Substitutions in a nanobody designed against a phosphomannose isomerase cupin domain

The site posed a problem of mixed chemistry. Along its strands, its loops and a short helical stretch, aliphatic and aromatic side chains lay among glutamates, lysines and asparagines, so a binder had to cover nonpolar surface without leaving the neighbouring polar groups short of partners. The target was the C-terminal cupin domain of a type II phosphomannose isomerase from a Candidatus Woesearchaeota archaeon, and the binder was a 116-residue nanobody (VHH). All structures and binding effects described here were computed, and none was measured.

Target sequence: MKNQDFYSEKRPWGGYTLFADNEQCSVKILEVSGQLSLQSHNYREESWYVVSGKVEVLLGPVFADLDEIKKNLETVELNVGENIFIPVKHIHTMKNLGEKSALILEVSKGEYKEDDIIRYEDIYGRVK

Starting nanobody: EVQLVESGGGQVETGGSLRLSCQASGSISGFYMMAWFRQRPGKEREFVATIFKSRGSTTYGSSVKGRFTISRDNAKSTVYLQMNSLKPEDTAVYYCYALKKNSGSWGQGTQVTVSS

Structure prediction before any mutation:
């Protein structure tokens, strides 16, 4: 068994640790204390599996108008052991519902690029 | 576990139309999203169209918008893809996908071939 330090990054909503990133997929554990930006991916699809805690996922179609996006979001609660698939070019976000941070396994397929993510709303001010 | 079976594929000339059906083995009223994806020869699987539960909102890939229409009939447990103004680049295996909490189901796919 190799000893390995995994890359970790802090974010306003919590943070993540990256465990794999190659041509087949990327694998992260997200630690969610707040809420992710309302976002979509141009090139990546994602699966979210709840390792611990409880989250609310919002998922919907892309519209040009933010008000229209928000009116068309489906709400899905996820508890430990539950999962959801997020296709490319779909609006999504996740919010922690518990007192402790939720741990989410994220498996992503597709090309990872800086312009993959489009953020539509971010309570931490990352949308200009 | 819900099974999805696509049908309606086949060969059609450029400019023609086809209607794909995706029959579910059970009720689709609990799925918050149903979609069509396709895999063109030598390409990765790509998004085609999605229909959502709440308002029936739809989203389309840029290459098919205006030509394809997704719809669903909950009473028949069926999702449709109406494909009009077909082009050779629409040649692909088309997959139905249905998503609910704890379950994402793929169909086995149906071949669409658009000839010149």
């Amino acid at each position: 068994m190799k000893n390995q330090d995994f890359y970790s990054e802090k974010r306003p909503w919590g943070g993540y640790t990256l465990f794999a990133d190659n041509e087949q997929c990327s694998v992260k554990i997200l630690e969610v204390s707040g809420q992710l930006s309302l976002q979509s991916h141009n090139y990546r699809e994602e699966s979210w599996y709840v390792v611990s805690g409880k989250v609310e996922v919002l998922l919907g179609p892309v519209f040009a108008d933010l008000d229209e996006i928000k009116k068309n979001l489906e709400t899905v609660e996820l508890n430990v052991g539950e999962n959801i698939f997020i296709p490319v070019k779909h609006i999504h976000t996740m919010k922690n519902l518990g007192e402790k941070s939720a741990l989410i396994l994220e498996v992503s397929k597709g090309e990872y690029k800086e312009d993959d993510i489009i953020r539509y709303e971010d309570i931490y001010g990352r949308v200009k | 576990e819900v099974q999805l079976v696509e049908s309606g594929g086949g060969q059609v000339e450029t400019g023609g139309s086809l209607r794909l059906s995706c029959q579910a083995s059970g009720s689709i009223s609990g799925f918050y999203m149903m979609a069509w994806f396709r895999q063109r020869p030598g390409k990765e699987r790509e998004f085609v169209a999605t229909i959502f539960k709440s308002r029936g909102s739809t989203t389309y890939g840029s290459s098919v918008k205006g030509r394809f229409t997704i719809s669903r009939d909950n009473a028949k447990s069926t999702v449709y893809l109406q494909m009009n103004s077909l082009k050779p680049e629409d040649t692909a295996v088309y997959y139905c996908y249905a998503l609910k909490k704890n379950s994402g189901s793929w169909g086995q796919g149906t071949q669409v071939t658009v000839s010149s």

Residues were numbered sequentially along each chain, without an antibody numbering scheme. In the starting model, the binder's CDR2 lay against target L59 to P61, N72, E74 and H90, CDR1 touched target V76 and P87, and CDR3 reached the strand residues from E82 to F85. Each trial was compared with the parent sequence, meaning the best design up to that point. All substitutions were in the binder.

Trial 1. When S54->K was introduced into CDR2, predicted binding to the target improved. The serine had hydrogen-bonded to target E74 through both its side chain and its backbone. The lysine kept the backbone bond and exchanged the other for a bond to the backbone of target L73. Its longer reach and its positive charge near a glutamate may have helped, although no salt bridge was seen. K54 was carried forward.

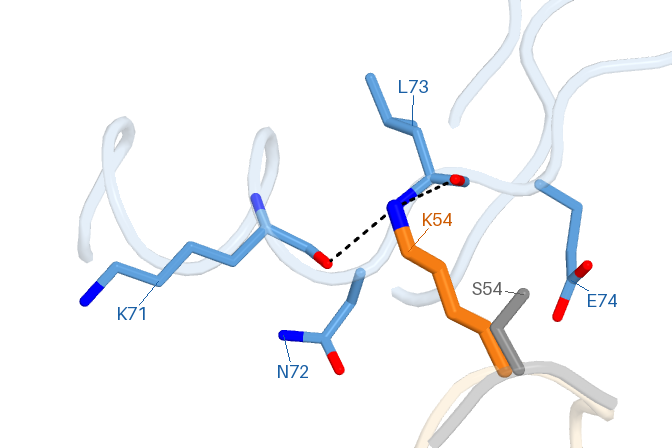
S54->K beside target K71, N72, L73 and E74, with the old side chain in gray, the new one in orange and target residues in blue. These views use one predicted model apiece and draw its polar contacts as dashes; the text follows the consensus of the predictions, so the two can differ.

Trial 2. Introduced into this binder, Y32->N/S57->G/G104->Q was a large improvement for predicted binding. In CDR1, Y32 had rested on target V76, whereas N32 packed against E74 and hydrogen-bonded to it. In CDR2, G57 gave up the serine's bond to target N72 and only grazed P61. In CDR3, Q104 bonded to the side chain of target N83 and the backbones of N83 and F85, where glycine had made no lasting contact. Elsewhere, binder M33 met target L59, F37 met F85 and E44 formed a salt bridge with K109, while binder K101 lost contacts with target E77, L78 and E82. The new amides plausibly satisfied polar groups on the target, but this trial could not apportion the gain. All three substitutions entered the parent sequence.

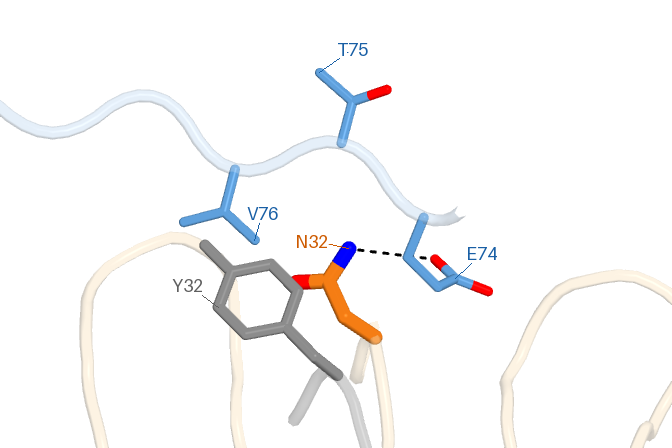
Y32->N with target E74, T75 and V76.

Trial 3. With N102->A in CDR3, predicted affinity for the target improved. The asparagine had both packed against and hydrogen-bonded to target E82, and the alanine retained only the packing. Binder R55 also lost a salt bridge with target E68 and a bond to N72. These losses did not explain the gain, though an exposed hydrogen bond can be worth little when water competes for it. A102 was carried forward.

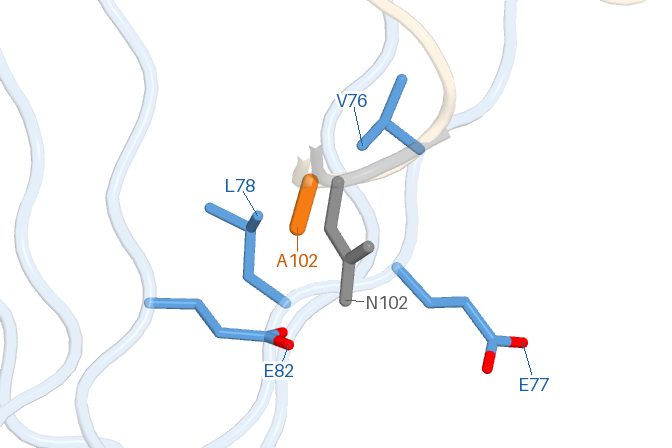
N102->A with target V76, E77, L78 and E82.

Trial 4. M33->L in CDR1 moved predicted binding in neither direction. Methionine had touched target L59 and H90, and the shorter, branched leucine reached only L59. In CDR2, binder K54 gained contact with target L73 and R55 paired with E68, while F52 left E74. Either nonpolar side chain appeared adequate to cover L59. The parent sequence kept M33.

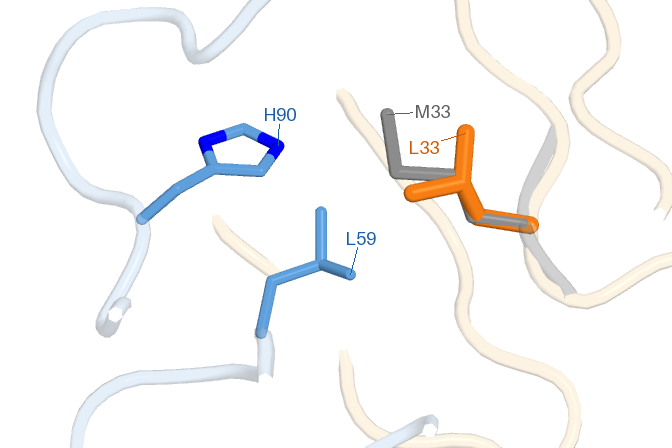
M33->L with target L59 and H90.

Trial 5. When F52->L/G57->I/T58->L was introduced into CDR2, predicted binding was greatly weakened. No reliable pose was obtained, so the new contacts could not be described. In the parent sequence, the F52 ring had spread across target L59, G60, P61, E74 and H90, while G57 and T58 had only brushed P61. Loss of that broad aromatic contact and added bulk near the proline were both possible causes, and the trial did not separate them. The substitutions were discarded.

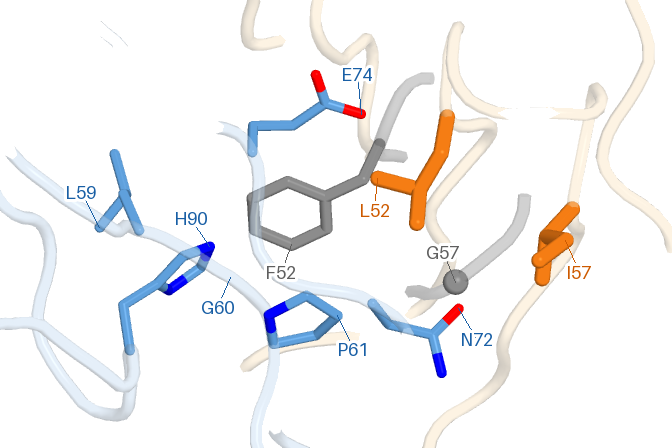
F52->L and G57->I with target L59, G60, P61, N72, E74 and H90.

Trial 6. In this binder, K54->Y/K101->I/A102->H was a severe setback for predicted binding. The nanobody again could not be placed with confidence. K54 in CDR2 had lain along target K71 and N72, with its backbone bonded to E74. In CDR3, K101 had scarcely reached target V76, and A102 had sat against E82. The set removed two positive charges near glutamates and put a ring in place of a methyl group, but no single change could be blamed. The parent sequence was unchanged.

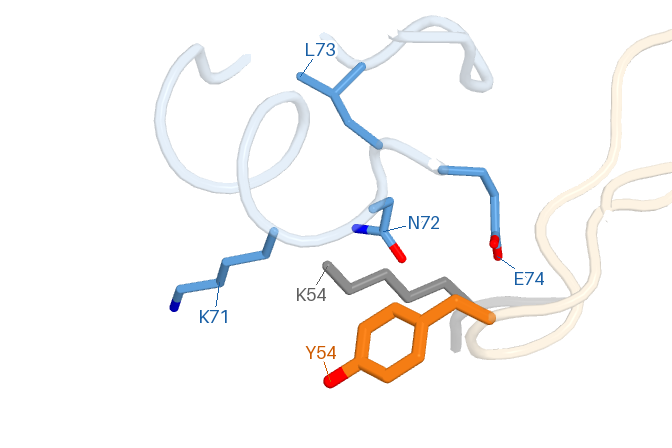
K54->Y with target K71, N72, L73 and E74.

Trial 7. With R55->E in CDR2, predicted affinity worsened sharply. The arginine had packed against target K71 and N72, despite carrying the same charge as the lysine. Glutamate might have been expected to pair with K71, yet it made only marginal contact with N72, and new packing of binder K54 on target E74 did not compensate. The long arginine side chain may have been worth more than its repulsion cost, and an acid may have been poorly suited to a region that also held target E68 and E74. R55 was retained.

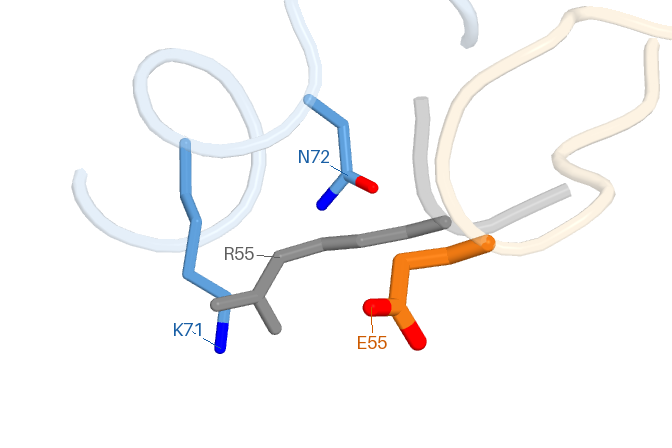
R55->E with target K71 and N72.

Trial 8. L99->A in CDR3 pushed predicted binding downward. Leucine had packed on target I84, whereas alanine made no persistent contact. Binder M33 also lost target H90, and Q104 lost its bond to the backbone of N83. The leucine therefore seemed to supply a hydrophobic contact that also steadied other parts of the interface. It remained in the parent sequence.

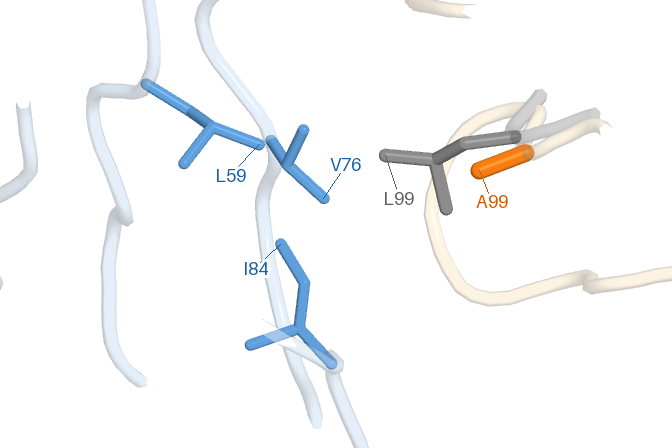
L99->A with target L59, V76 and I84.

Trial 9. When A102->G was introduced into CDR3, predicted binding was weakened. The alanine's packing on target E82 gave way to glancing contact with V76, L78 and E82. Since alanine had also outperformed asparagine, the position appeared to suit a small side chain that could still touch E82, and the flexibility of glycine may have added a further cost. A102 was kept.

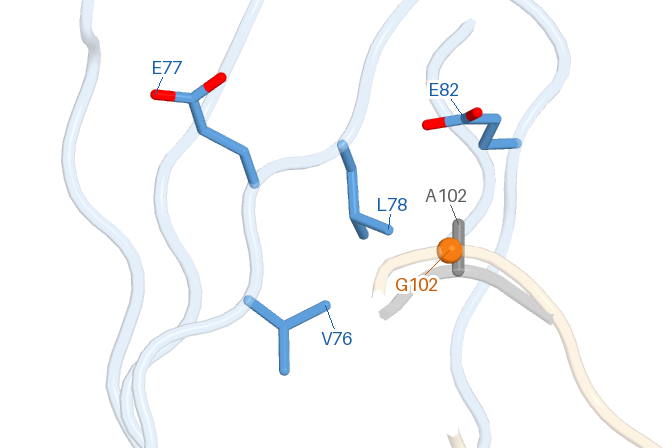
A102->G with target V76, E77, L78 and E82.

Trial 10. Introduced into CDR2, G57->W was a setback for predicted binding. Where glycine had hardly met target P61, tryptophan packed on P61, F63 and N72 and hydrogen-bonded to N72. Binder K54 gained target L73, but F52 lost L59 and E74, and R55 lost K71. The indole apparently made its contacts at the expense of its neighbours, so more contact at this position did not give a better interface. The parent sequence kept G57.

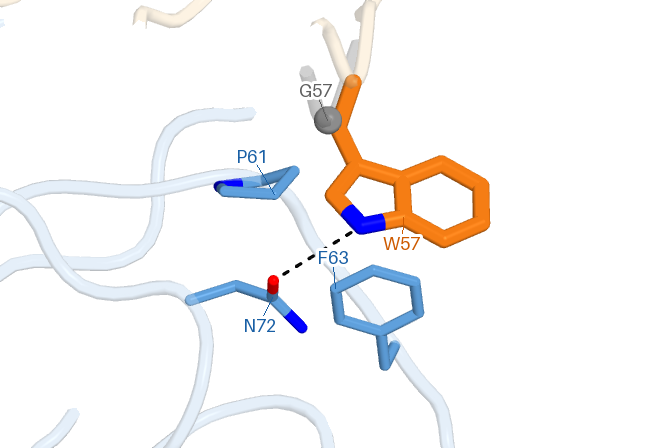
G57->W with target P61, F63 and N72.

Trial 11. With K53->R in CDR2, predicted affinity was maintained. Lysine had engaged target E74 only through its backbone, and arginine added packing and a salt bridge to the same residue. Binder K54 gained contact with target L73 and E74, while F52 lost E74. The ion pair may have done little more than repay the cost of shedding water and rearranging a glutamate that already had partners. The substitution was not adopted.

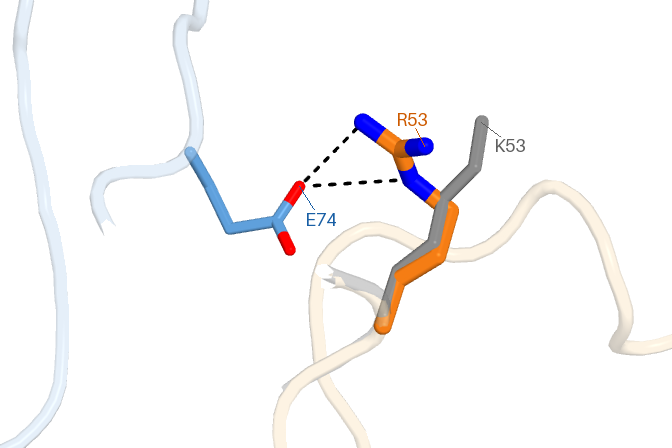
K53->R with target E74.

Trial 12. L99->I in CDR3 pushed predicted binding steeply downward. Isoleucine packed on target I84, as leucine had. Binder M33 lost target L59, R55 exchanged its packing on K71 for a bond to N72, and K54 gained E74. These modest shifts did not account for so large an effect. Branching closer to the backbone may have altered how CDR3 sat, which would mean that shape mattered here as well as hydrophobicity. L99 was retained.

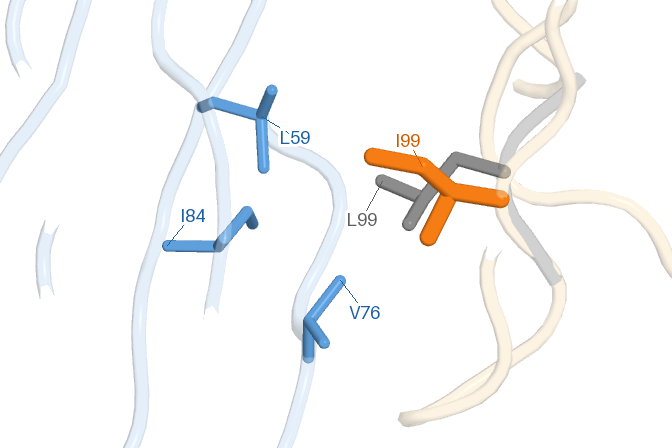
L99->I with target L59, V76 and I84.

Trial 13. When N32->Y restored the starting residue in CDR1, predicted binding was weakened. Both side chains packed on target E74 and V76, but only asparagine hydrogen-bonded to E74, and with tyrosine present binder F52 lost its contact with that glutamate. This reversion isolated one substitution from trial 2 and suggested that a compact hydrogen-bond donor suited E74 better than a large ring. N32 stayed in the parent sequence.

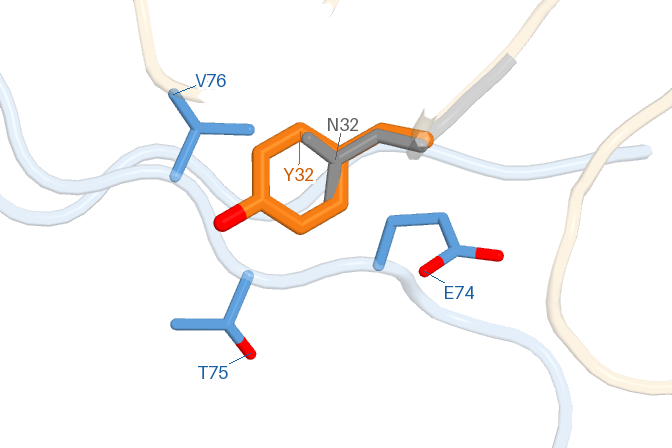
N32->Y with target E74, T75 and V76.

Trial 14. In this binder, R55->S/L99->I/A102->S was a major setback for predicted binding. S55 in CDR2 touched target F63 and N72 but no longer K71. In CDR3, I99 packed on target V76 as well as I84, and S102 only skimmed E77 and E82. Binder F52 lost target E74, and T59 lost its bond to the backbone of K89. Because L99->I alone had caused a large predicted loss, the effects of the two serines could not be judged. None of the substitutions was kept.

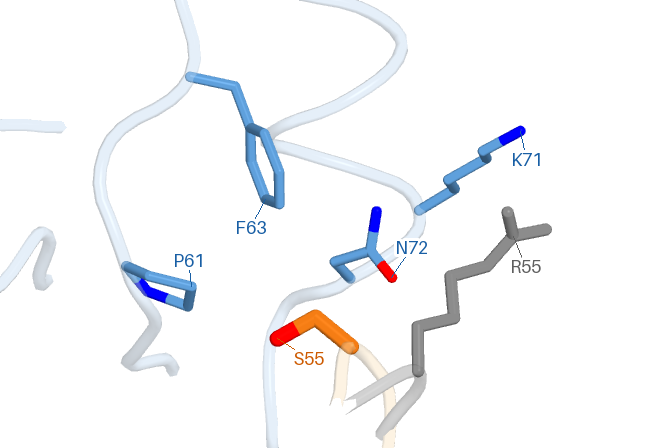
R55->S with target P61, F63, K71 and N72.

Trial 15. With T59->K in CDR2, predicted affinity worsened greatly. Threonine had hydrogen-bonded to the backbone of target K89 while packing on H90. Lysine packed on both residues but lacked the bond. Binder R55 also left target K71 and paired with E68, and K54 gained L73 and E74. The likely costs were the loss of a well-placed hydroxyl and the arrival of a positive charge beside K89. T59 was retained.

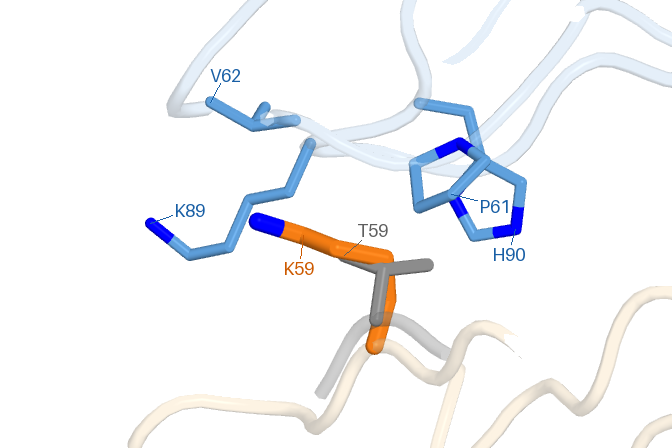
T59->K with target P61, V62, K89 and H90.

Trial 16. F31->M/K53->R/R55->G pushed predicted binding far downward. Neither residue at CDR1 position 31 made sustained contact. In CDR2, R53 lacked the backbone bond to target E74 and only brushed N72, G55 grazed F63 in place of the packing on K71 and N72, and F52 lost E74. K53->R alone had been neutral, so suspicion fell on the removal of R55, in keeping with trial 7, although M31 or the combination could not be excluded. The set was discarded.

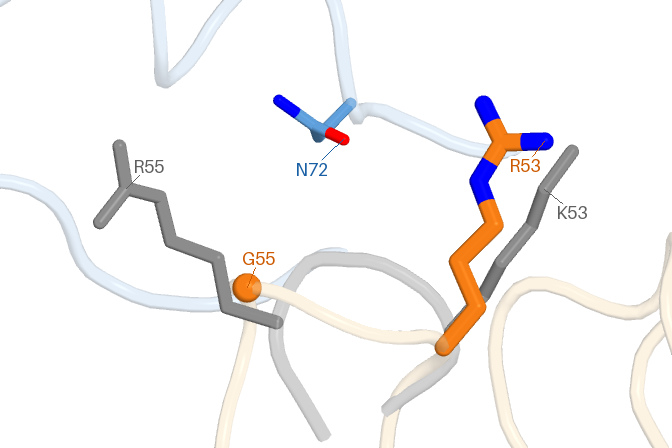
K53->R and R55->G near target N72, with the old binder laid onto the new pose.

The best design overall was the one obtained in trial 3, which carried Y32->N/S54->K/S57->G/N102->A/G104->Q. It was predicted to bind far better than the starting nanobody, and its interface was modelled with confidence.

Final nanobody: EVQLVESGGGQVETGGSLRLSCQASGSISGFNMMAWFRQRPGKEREFVATIFKKRGGTTYGSSVKGRFTISRDNAKSTVYLQMNSLKPEDTAVYYCYALKKASQSWGQGTQVTVSS

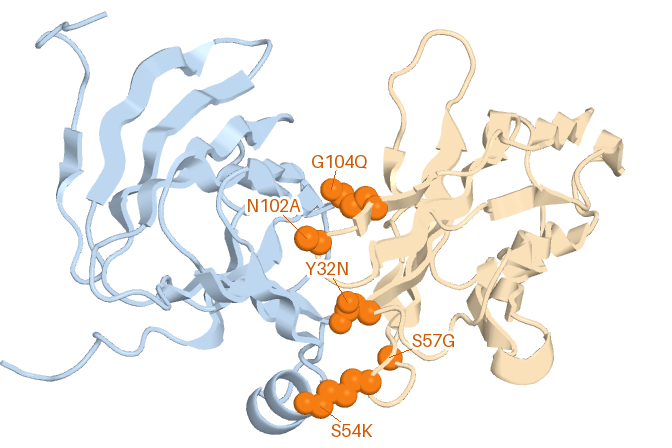
The final complex, with the target in pale blue, the binder in pale orange and the side chains that differ from the start as orange spheres.

For this target, the predictions favored nonpolar cover surrounded by closely fitted polar contacts. Binder F52 spanned target L59 to P61 and H90, methionine or leucine served at position 33, and L99 covered I84. Framework F37 and F47 lay over target F85, P87, V88 and H90, and framework E44, T50 and S62 supplied polar partners for K109, H90 and K89, respectively. The framework residues were never varied, and F52 was changed only in combination, so their importance was inferred from contacts.

Among the polar positions, the predictions favored a small amide at 32 and the backbone of 53 and 54 to engage target E74, long basic side chains at 54 and 55 along K71 and N72, and threonine at 59 for the backbone of K89. Glutamine at 104 bonded to target N83, although its contribution was not isolated. Small residues were preferred at 57 and at 102, where alanine did better than either asparagine or glycine. The changes to avoid, on these predictions, were tyrosine at 32, glutamate at 55, tryptophan at 57, lysine at 59, and alanine or especially isoleucine at 99.